Q: What surface of the target does the binder cover?

A: On cytochrome c-550 PedF, from Pseudomonadota, it covers a short helical stretch, the loop after it and a nearby strand. All structures and binding changes here are computed predictions, not measurements.

Q: The target's sequence is: MKIARPLIAALALALAGSAFAHGDMAPQAVDTHTLPQLGDKPLDDNPYSPTGSKASANGEAVRIGSSAYNANCARCHGLEAKSGGIAPDLRKLNADCGDAKKPDKACMAEMDQYFLATVMQGRTRDGRVYMPPFKEIFTQEAIWAIRSYVDTKKPD

The starting minibinder, our first reference, is: GLSLEEIRQHAGNVSQFAYQQPNPIFKEILKQNLIDLAIRAGEYADEFVEQFKAIGEQYAEELEEEEEELFEEMIEDIEEAIERARQ

This is the structural model for those sequences.
Amino acid sequence: MKIARPLIAALALALAGSAFAHGDMAPQAVDTHTLPQLGDKPLDDNPYSPTGSKASANGEAVRIGSSAYNANCARCHGLEAKSGGIAPDLRKLNADCGDAKKPDKACMAEMDQYFLATVMQGRTRDGRVYMPPFKEIFTQEAIWAIRSYVDTKKPD
Amino acid sequence: GLSLEEIRQHAGNVSQFAYQQPNPIFKEILKQNLIDLAIRAGEYADEFVEQFKAIGEQYAEELEEEEEELFEEMIEDIEEAIERARQ
């Protein structure tokens, strides 16, 4: 009994290592406890934006959003939101909202709603998922944090 | 900017996801992102193609012949894009 344990443990660790590698590709939950809590009712616009109702949290939202984006979004949407060309270039979400320094608020709220809905629901076409839904993994705090990070990225 | 190590790690993650999700829509999206990462890597671009191939060997027994052909085409397209960017 004593002699066989080291070999069995080594084999178990090797198999566990492979399982952990595959698990790293699954959607990952986001810790938002350091953000103002928003409750369960989805908001109409990003409260963590620089002009939002919780604007003082913008910096923390960007920090959390960067981490969440890299773990969950970047593989398709590119590092720093710079798409390879097929997935939408998320840096351009606000492109039609006017001057970046003085954007049209109604347009920005529409883009916030589009972002929230798309991240929650994902995108499916002809029975194939080409953007996974995050409704079951992300709270709205996480989604608004990601939106805040993405808004820091300007197109080339 | 991005460090080479950050680009290298991300390229590995994209490559793993591509082989785990042999969906033509994801393949095209992930190919374009791998091309972008390789171009950002400059003189190290060929390393990323070799990384993609090496990761594919880990999935070889799980891939069907049609999937292998799609990934071979993906590799050729990435190599061509890198060559164009260098000219």

The first trial puts aspartate in place of both Asn23 and Lys27 of the binder. What happens?

A: Asn23, in a loop, grazes the target's Arg128 and Val129, while Lys27, in helix 2, has no lasting contact. The result is a predicted gain, and this becomes the reference. Neither aspartate holds a steady contact, but binder glutamates reach the target's Lys2 and Arg5, so added negative charge may help indirectly.

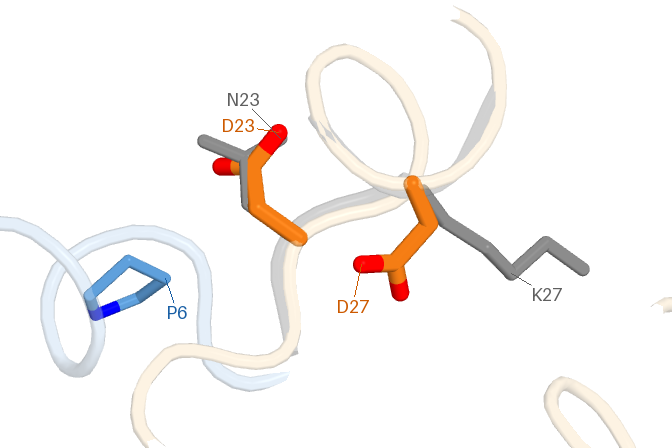
Aspartate in place of Asn23 and Lys27, with the target's Pro6; old side chains are gray, new ones orange and target residues blue. Only one of the repeated predictions is pictured each time, with dashes for its possible hydrogen bonds; a bond that most other predictions lack is treated as absent in the text.

Q: What about leucine in place of Ala11 and Phe48, and isoleucine in place of Leu30?

A: Only Leu30, in helix 2, touches the target, at Arg75. A gain is predicted, and all three changes carry forward. Ile30 merely brushes Arg75, but the binder's Asn13 now hydrogen-bonds to the target's Arg75 and Ala71 backbone, and its Arg40 forms a salt bridge with the target's Glu80. Although the binder's His10 loses a hydrogen bond, the helices may sit better overall.

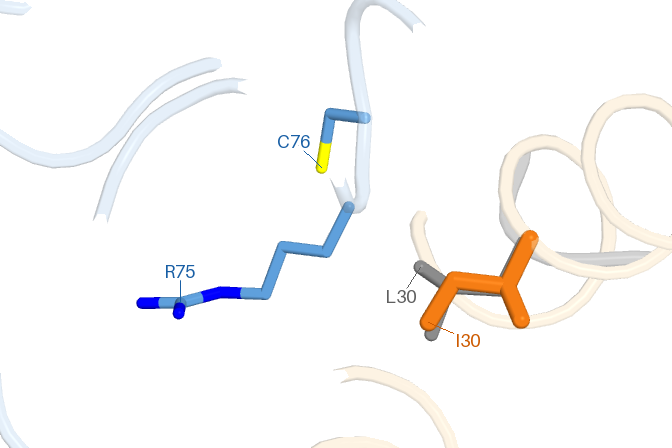
Isoleucine in place of Leu30, with the target's Arg75 and Cys76.

Q: Aspartate in place of Phe17 and Asn33?

A: Phe17, in helix 1, lies against the target's Arg75. Asn33, in helix 2, hydrogen-bonds to the target's backbone at Arg75, Cys76 and Gly84. The predicted loss is large, with no reliable pose. Aspartate lacks both the ring's broad surface and the amide's hydrogen-bond donor, and either could matter.

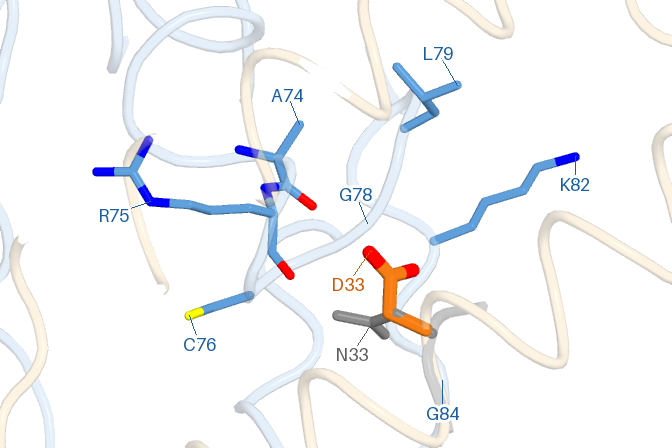
Aspartate in place of Asn33, with the target's Arg75, Cys76 and Gly84.

Q: Lysine in place of Leu2, and glutamate in place of Gln32?

A: Leu2, in the opening loop, rests on the target's Leu79 and Glu80; Gln32, in helix 2, on its Gly84 and Ile86. This brings a predicted loss. Lys2 gains a salt bridge to Glu80, but Glu32 leaves Gly84, the binder shifts, and its Asn13 and Arg40 lose their polar bonds. The new bridge may simply replace an old one.

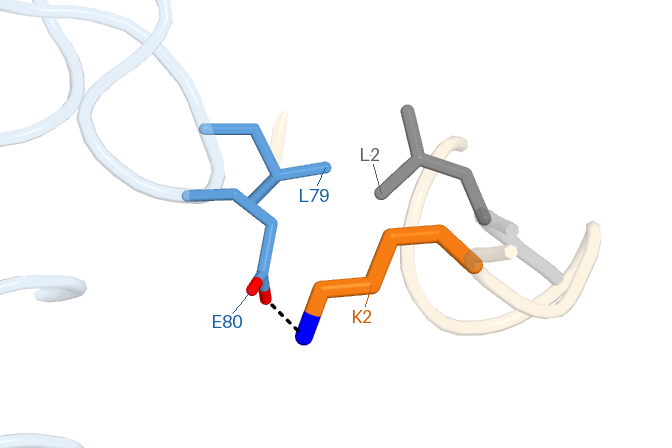
Lysine in place of Leu2, with the target's Leu79 and Glu80.

Q: Histidine in place of Phe17, and glutamate in place of Gln20?

A: These helix 1 residues meet the target's Arg75 and Met25, respectively. A large loss is predicted, and the placement becomes uncertain. More polar side chains may cover methionine and arginine's carbon stem less well.

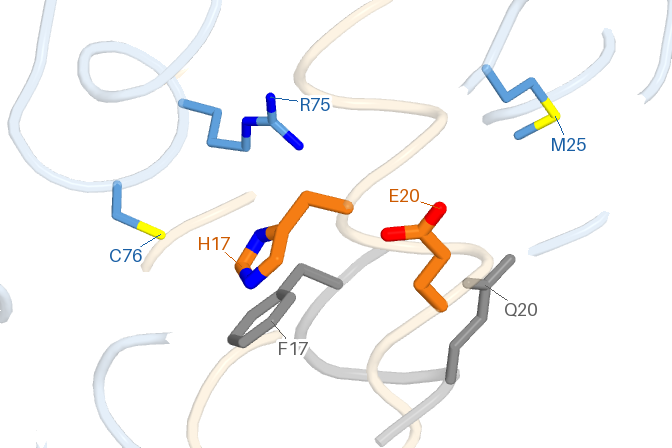
Histidine and glutamate in place of Phe17 and Gln20, with the target's Met25 and Arg75.

Q: How about isoleucine in place of Asp23, phenylalanine in place of Leu37 and glutamine in place of Arg40?

A: Asp23 skims the target's Arg128, and Leu37 its Leu79. Arg40, in helix 2, pairs with the target's Glu80 and lies against its similarly charged Lys82. Together they give a large predicted loss, without a dependable pose. Removing two charges near opposite ones may hurt, as may the added bulk.

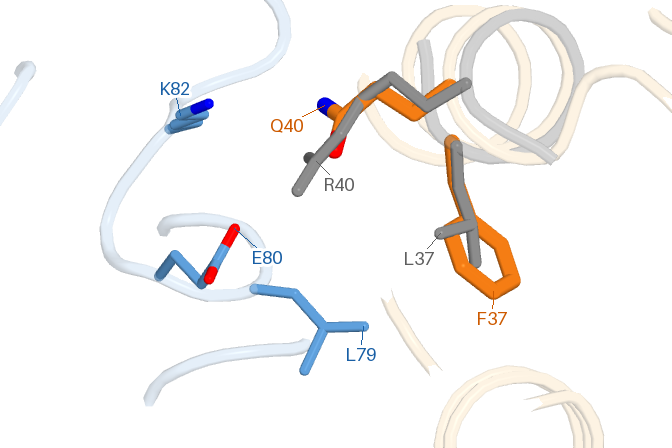
Glutamine and phenylalanine in place of Arg40 and Leu37, with the target's Leu79, Glu80 and Lys82.

Q: Alanine in place of Leu2, arginine in place of Gly12 and methionine in place of Phe26?

A: Leu2 covers the target's Leu79 and Glu80, Gly12 has no steady partner, and Phe26, in helix 2, sits on the target's Val129, Tyr130 and Pro132. The prediction is a large loss. The binder moves, Ala2 hardly reaches its partners, Arg12 finds none and Met26 keeps only Tyr130. Thinner packing at both ends of the site is a plausible cause.

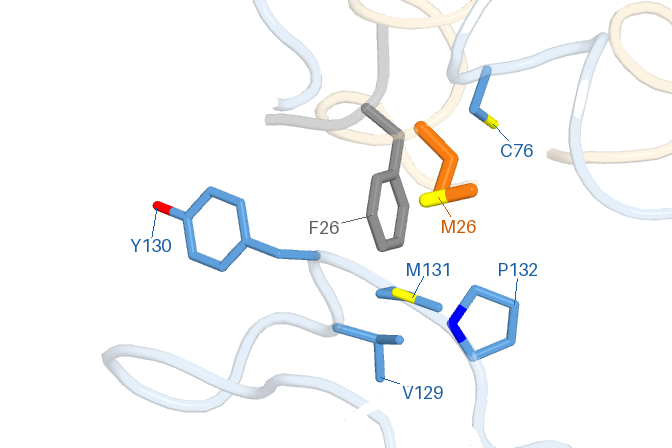
Methionine in place of Phe26, with the target's Val129, Tyr130 and Pro132.

Q: Alanine in place of Leu2 again, with leucine in place of Val14 and Ile29?

A: Leu2's partners are as before. Val14, in helix 1, touches the target's Arg75, and Ile29, in helix 2, its Cys76 and Ile86. Again the predicted loss is large, this time with no trustworthy pose. Both leucines preserve hydrophobicity, so shape may matter, unless shortening Leu2 is responsible.

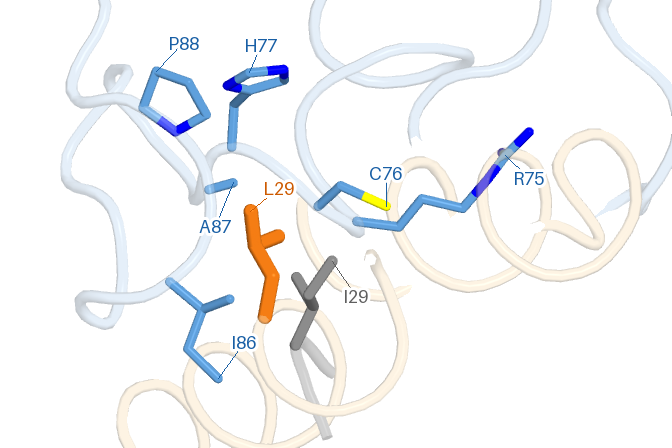
Leucine in place of Ile29, with the target's Cys76 and Ile86.

Q: Leucine in place of His10, and phenylalanine in place of Ile29?

A: His10, in helix 1, leans on the target's Ala74 and Leu79, and Ile29 on its Cys76 and Ile86. The pair gives a large predicted loss and no settled arrangement. Position 29 may need isoleucine's particular shape, though it never changes alone.

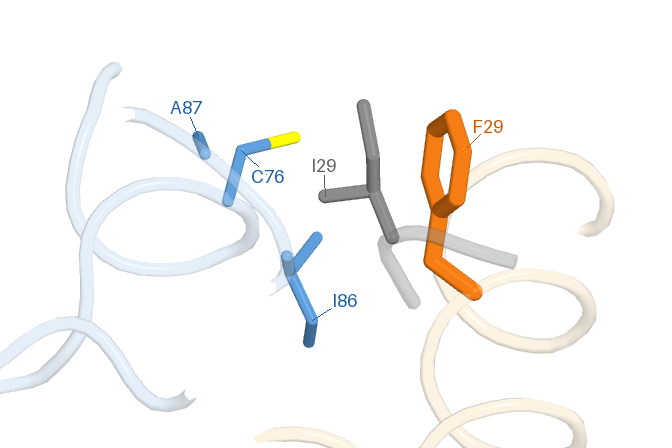
Phenylalanine in place of Ile29, with the target's Cys76 and Ile86.

Q: Alanine in place of Phe17, glycine in place of Phe26 and leucine in place of Asn33?

A: The rings cover the target's Arg75 and the patch around its Tyr130, while Asn33 bonds to its backbone. A large predicted loss follows, with no credible pose. Two packing surfaces and a hydrogen-bonding group vanish together, and glycine may also weaken the helix.

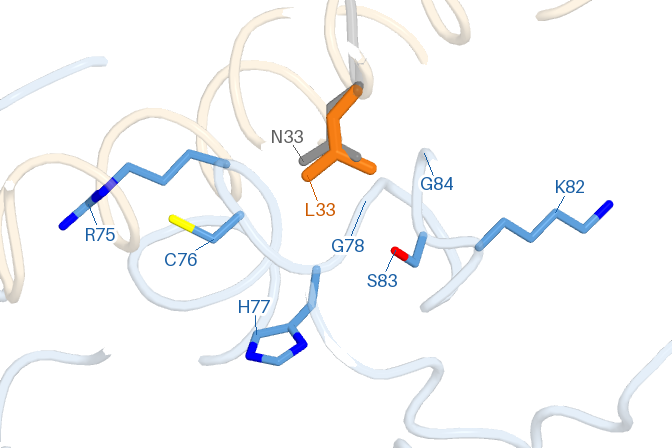
Leucine in place of Asn33, with the target's Arg75, Cys76 and Gly84.

Q: Phenylalanine in place of His10, and tryptophan in place of Arg40?

A: His10 meets the target's Ala74 and Leu79, and Arg40 its Glu80 and Lys82. These yield a predicted loss. Phe10 keeps both partners, but the pose shifts and Trp40 lies on the target's Met1 and Ile3 instead. Giving up the salt bridge may contribute.

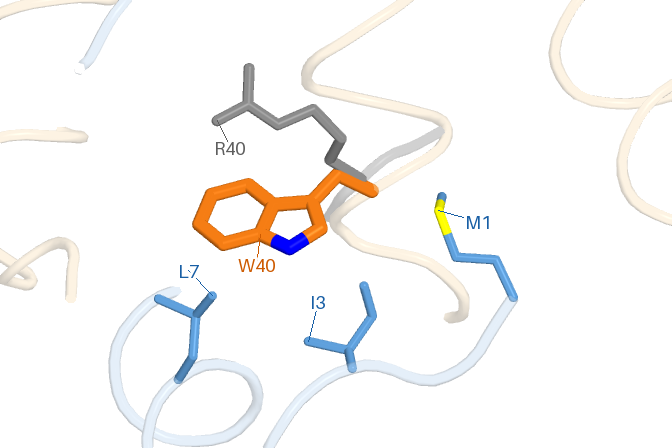
Tryptophan in place of Arg40, with the target's Met1 and Ile3.

Q: Isoleucine in place of Gln9, and leucine in place of Phe26?

A: Gln9, in helix 1, has no regular contact; Phe26 rests on the target's Val129, Tyr130 and Pro132. The outcome is a large predicted loss. In a shifted pose, Ile9 finds the target's Phe20, while Leu26 holds nothing steadily. As with methionine, the ring's flat surface is probably missed.

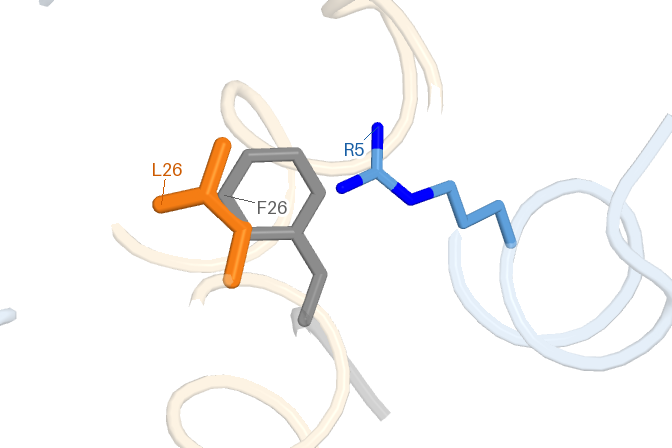
Leucine in place of Phe26, with the target's Arg5.

Q: Glutamate in place of Gln9, and leucine in place of Asn33?

A: Of the two, only Asn33 engages the target, through its backbone. Predicted binding suffers a large loss, leaving the pose unresolved. Leucine's side chain cannot hydrogen-bond, making it the likelier cause.

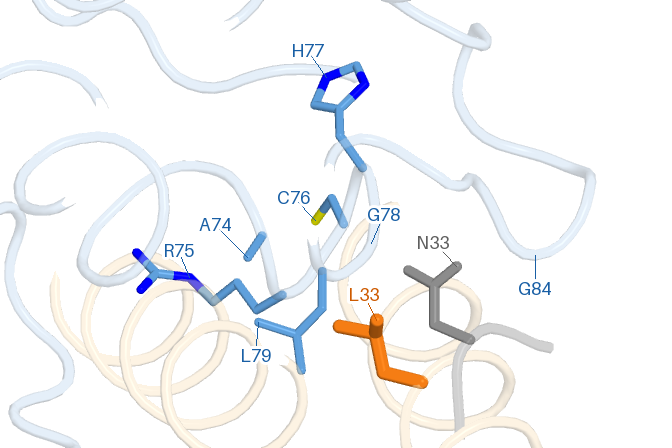
Leucine in place of Asn33, with the target's Arg75, Cys76 and Gly84.

Q: Tyrosine in place of Asn13, isoleucine in place of Phe17 and phenylalanine in place of Ile25?

A: Asn13, in helix 1, bonds to the target's Ala71 and Arg75, and Phe17 covers that arginine. Ile25, in helix 2, touches the target's Arg128 and Tyr130. The combination is a predicted loss. The binder shifts, with Tyr13 bonding only to Ala71, Ile17 still on Arg75 and Phe25 keeping just Tyr130. A looser hold on Arg75 could explain it.

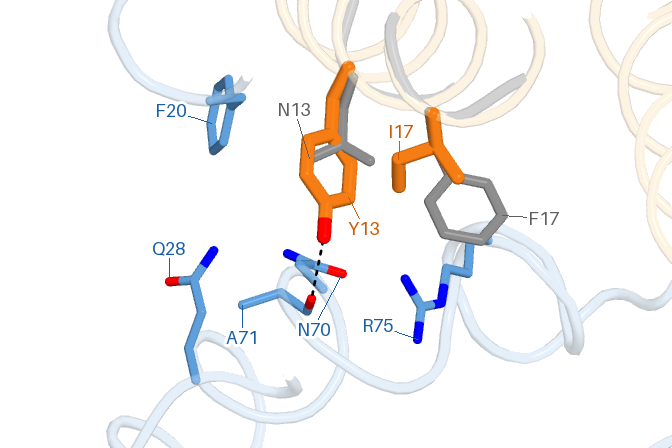
Tyrosine and isoleucine in place of Asn13 and Phe17, with the target's Ala71 and Arg75.

Q: Leucine in place of Gln16, and tyrosine in place of Asn33?

A: Gln16, in helix 1, contacts the target's Met25, and Asn33 its backbone. The predicted loss is large, and no convincing pose emerges. Tyrosine is probably too bulky to reproduce the small amide's bonds.

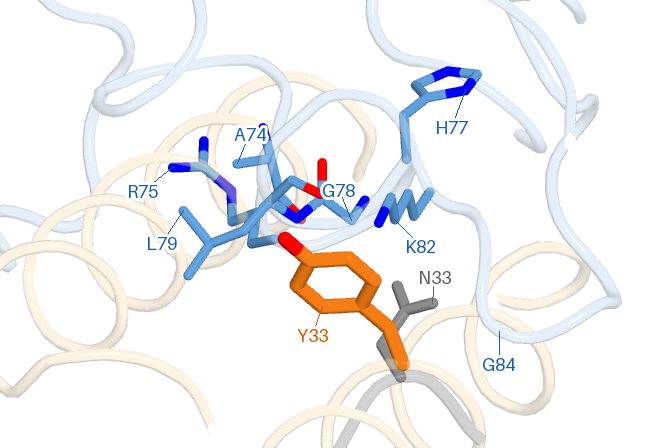
Tyrosine in place of Asn33, with the target's Arg75 and Gly84.

Q: Glutamate in place of Leu2, methionine in place of Phe17 and alanine in place of Leu37?

A: Both leucines touch the target's Leu79, Leu37 only lightly. Leu2 also meets the target's Glu80, and Phe17 its Arg75. This set gives a large predicted loss with no reliable placement. Glu2 could repel Glu80, while the other changes reduce nonpolar cover.

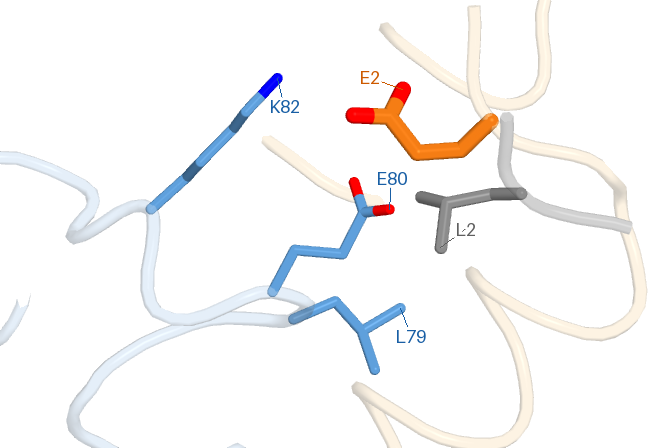
Glutamate in place of Leu2, with the target's Leu79 and Glu80.

Q: Asparagine in place of Ala18, and methionine in place of Gln20?

A: Ala18, in helix 1, has no stable contact, and Gln20 lies on the target's Met25. Here too a large loss is predicted, with an uncertain pose. The contacts do not explain it, though asparagine generally suits helices less than alanine does.

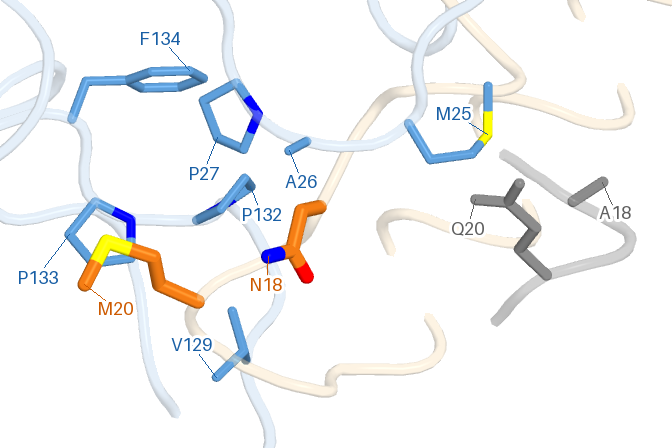
Methionine and asparagine in place of Gln20 and Ala18, with the target's Met25 and Val129.

Q: Glutamate in place of Gly12, and phenylalanine in place of Ile25?

A: Gly12, in helix 1, has no steady partner; Ile25 meets the target's Arg128 and Tyr130. This is a predicted gain, and both changes stay. Phe25 packs against Tyr130, the binder's Phe26 trades the target's Val129 for Cys76, and Glu12 makes no lasting contact. Ring packing or a steadier helix could be responsible. Since Phe25 also appeared in a predicted loss, it cannot take sole credit.

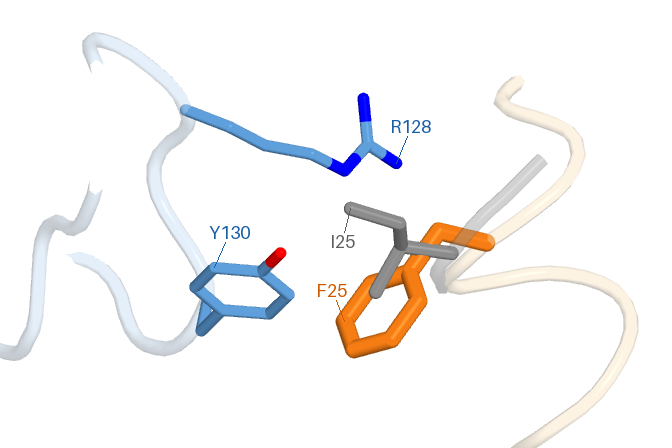
Phenylalanine in place of Ile25, with the target's Arg128 and Tyr130.

Q: Which design is best overall?

A: That one, a large predicted gain over the start, with a confidently modelled interface. It carries Leu11, Glu12, Asp23, Phe25, Asp27, Ile30 and Leu48: GLSLEEIRQHLENVSQFAYQQPDPFFDEIIKQNLIDLAIRAGEYADELVEQFKAIGEQYAEELEEEEEELFEEMIEDIEEAIERARQ

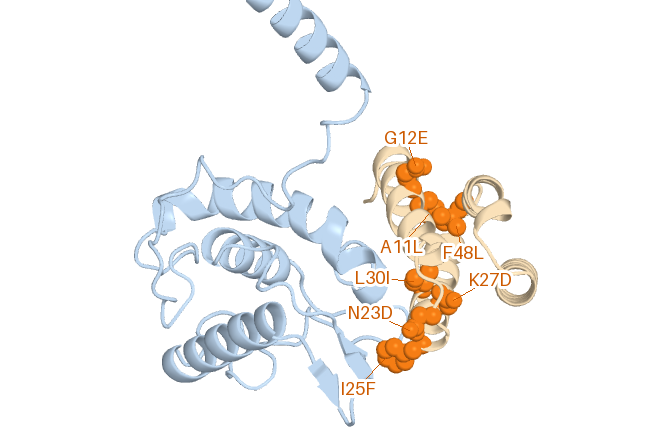
The final complex, target pale blue and binder pale orange, with changed side chains as orange spheres.

Q: What does this target want from a binder?

A: The predictions favor asparagine at binder position 33, bonding to the target's backbone, flanked by Ile29 and Gln32 on the target's Ile86. They favor rings at 25 and 26 against the target's Tyr130, and Val14 and Phe17 over its Arg75. The binder's Leu2, His10 and Leu37 cover the target's Leu79. At the edges, the binder's Asp23 ends up in a salt bridge with the target's Arg128, and Arg40 lies by its Lys82.

They disfavor replacing Asn33, removing the ring at 17 or 26, reshaping Ile29, and shortening or charging Leu2. Every trial combines changes, so the case for any single position remains an inference.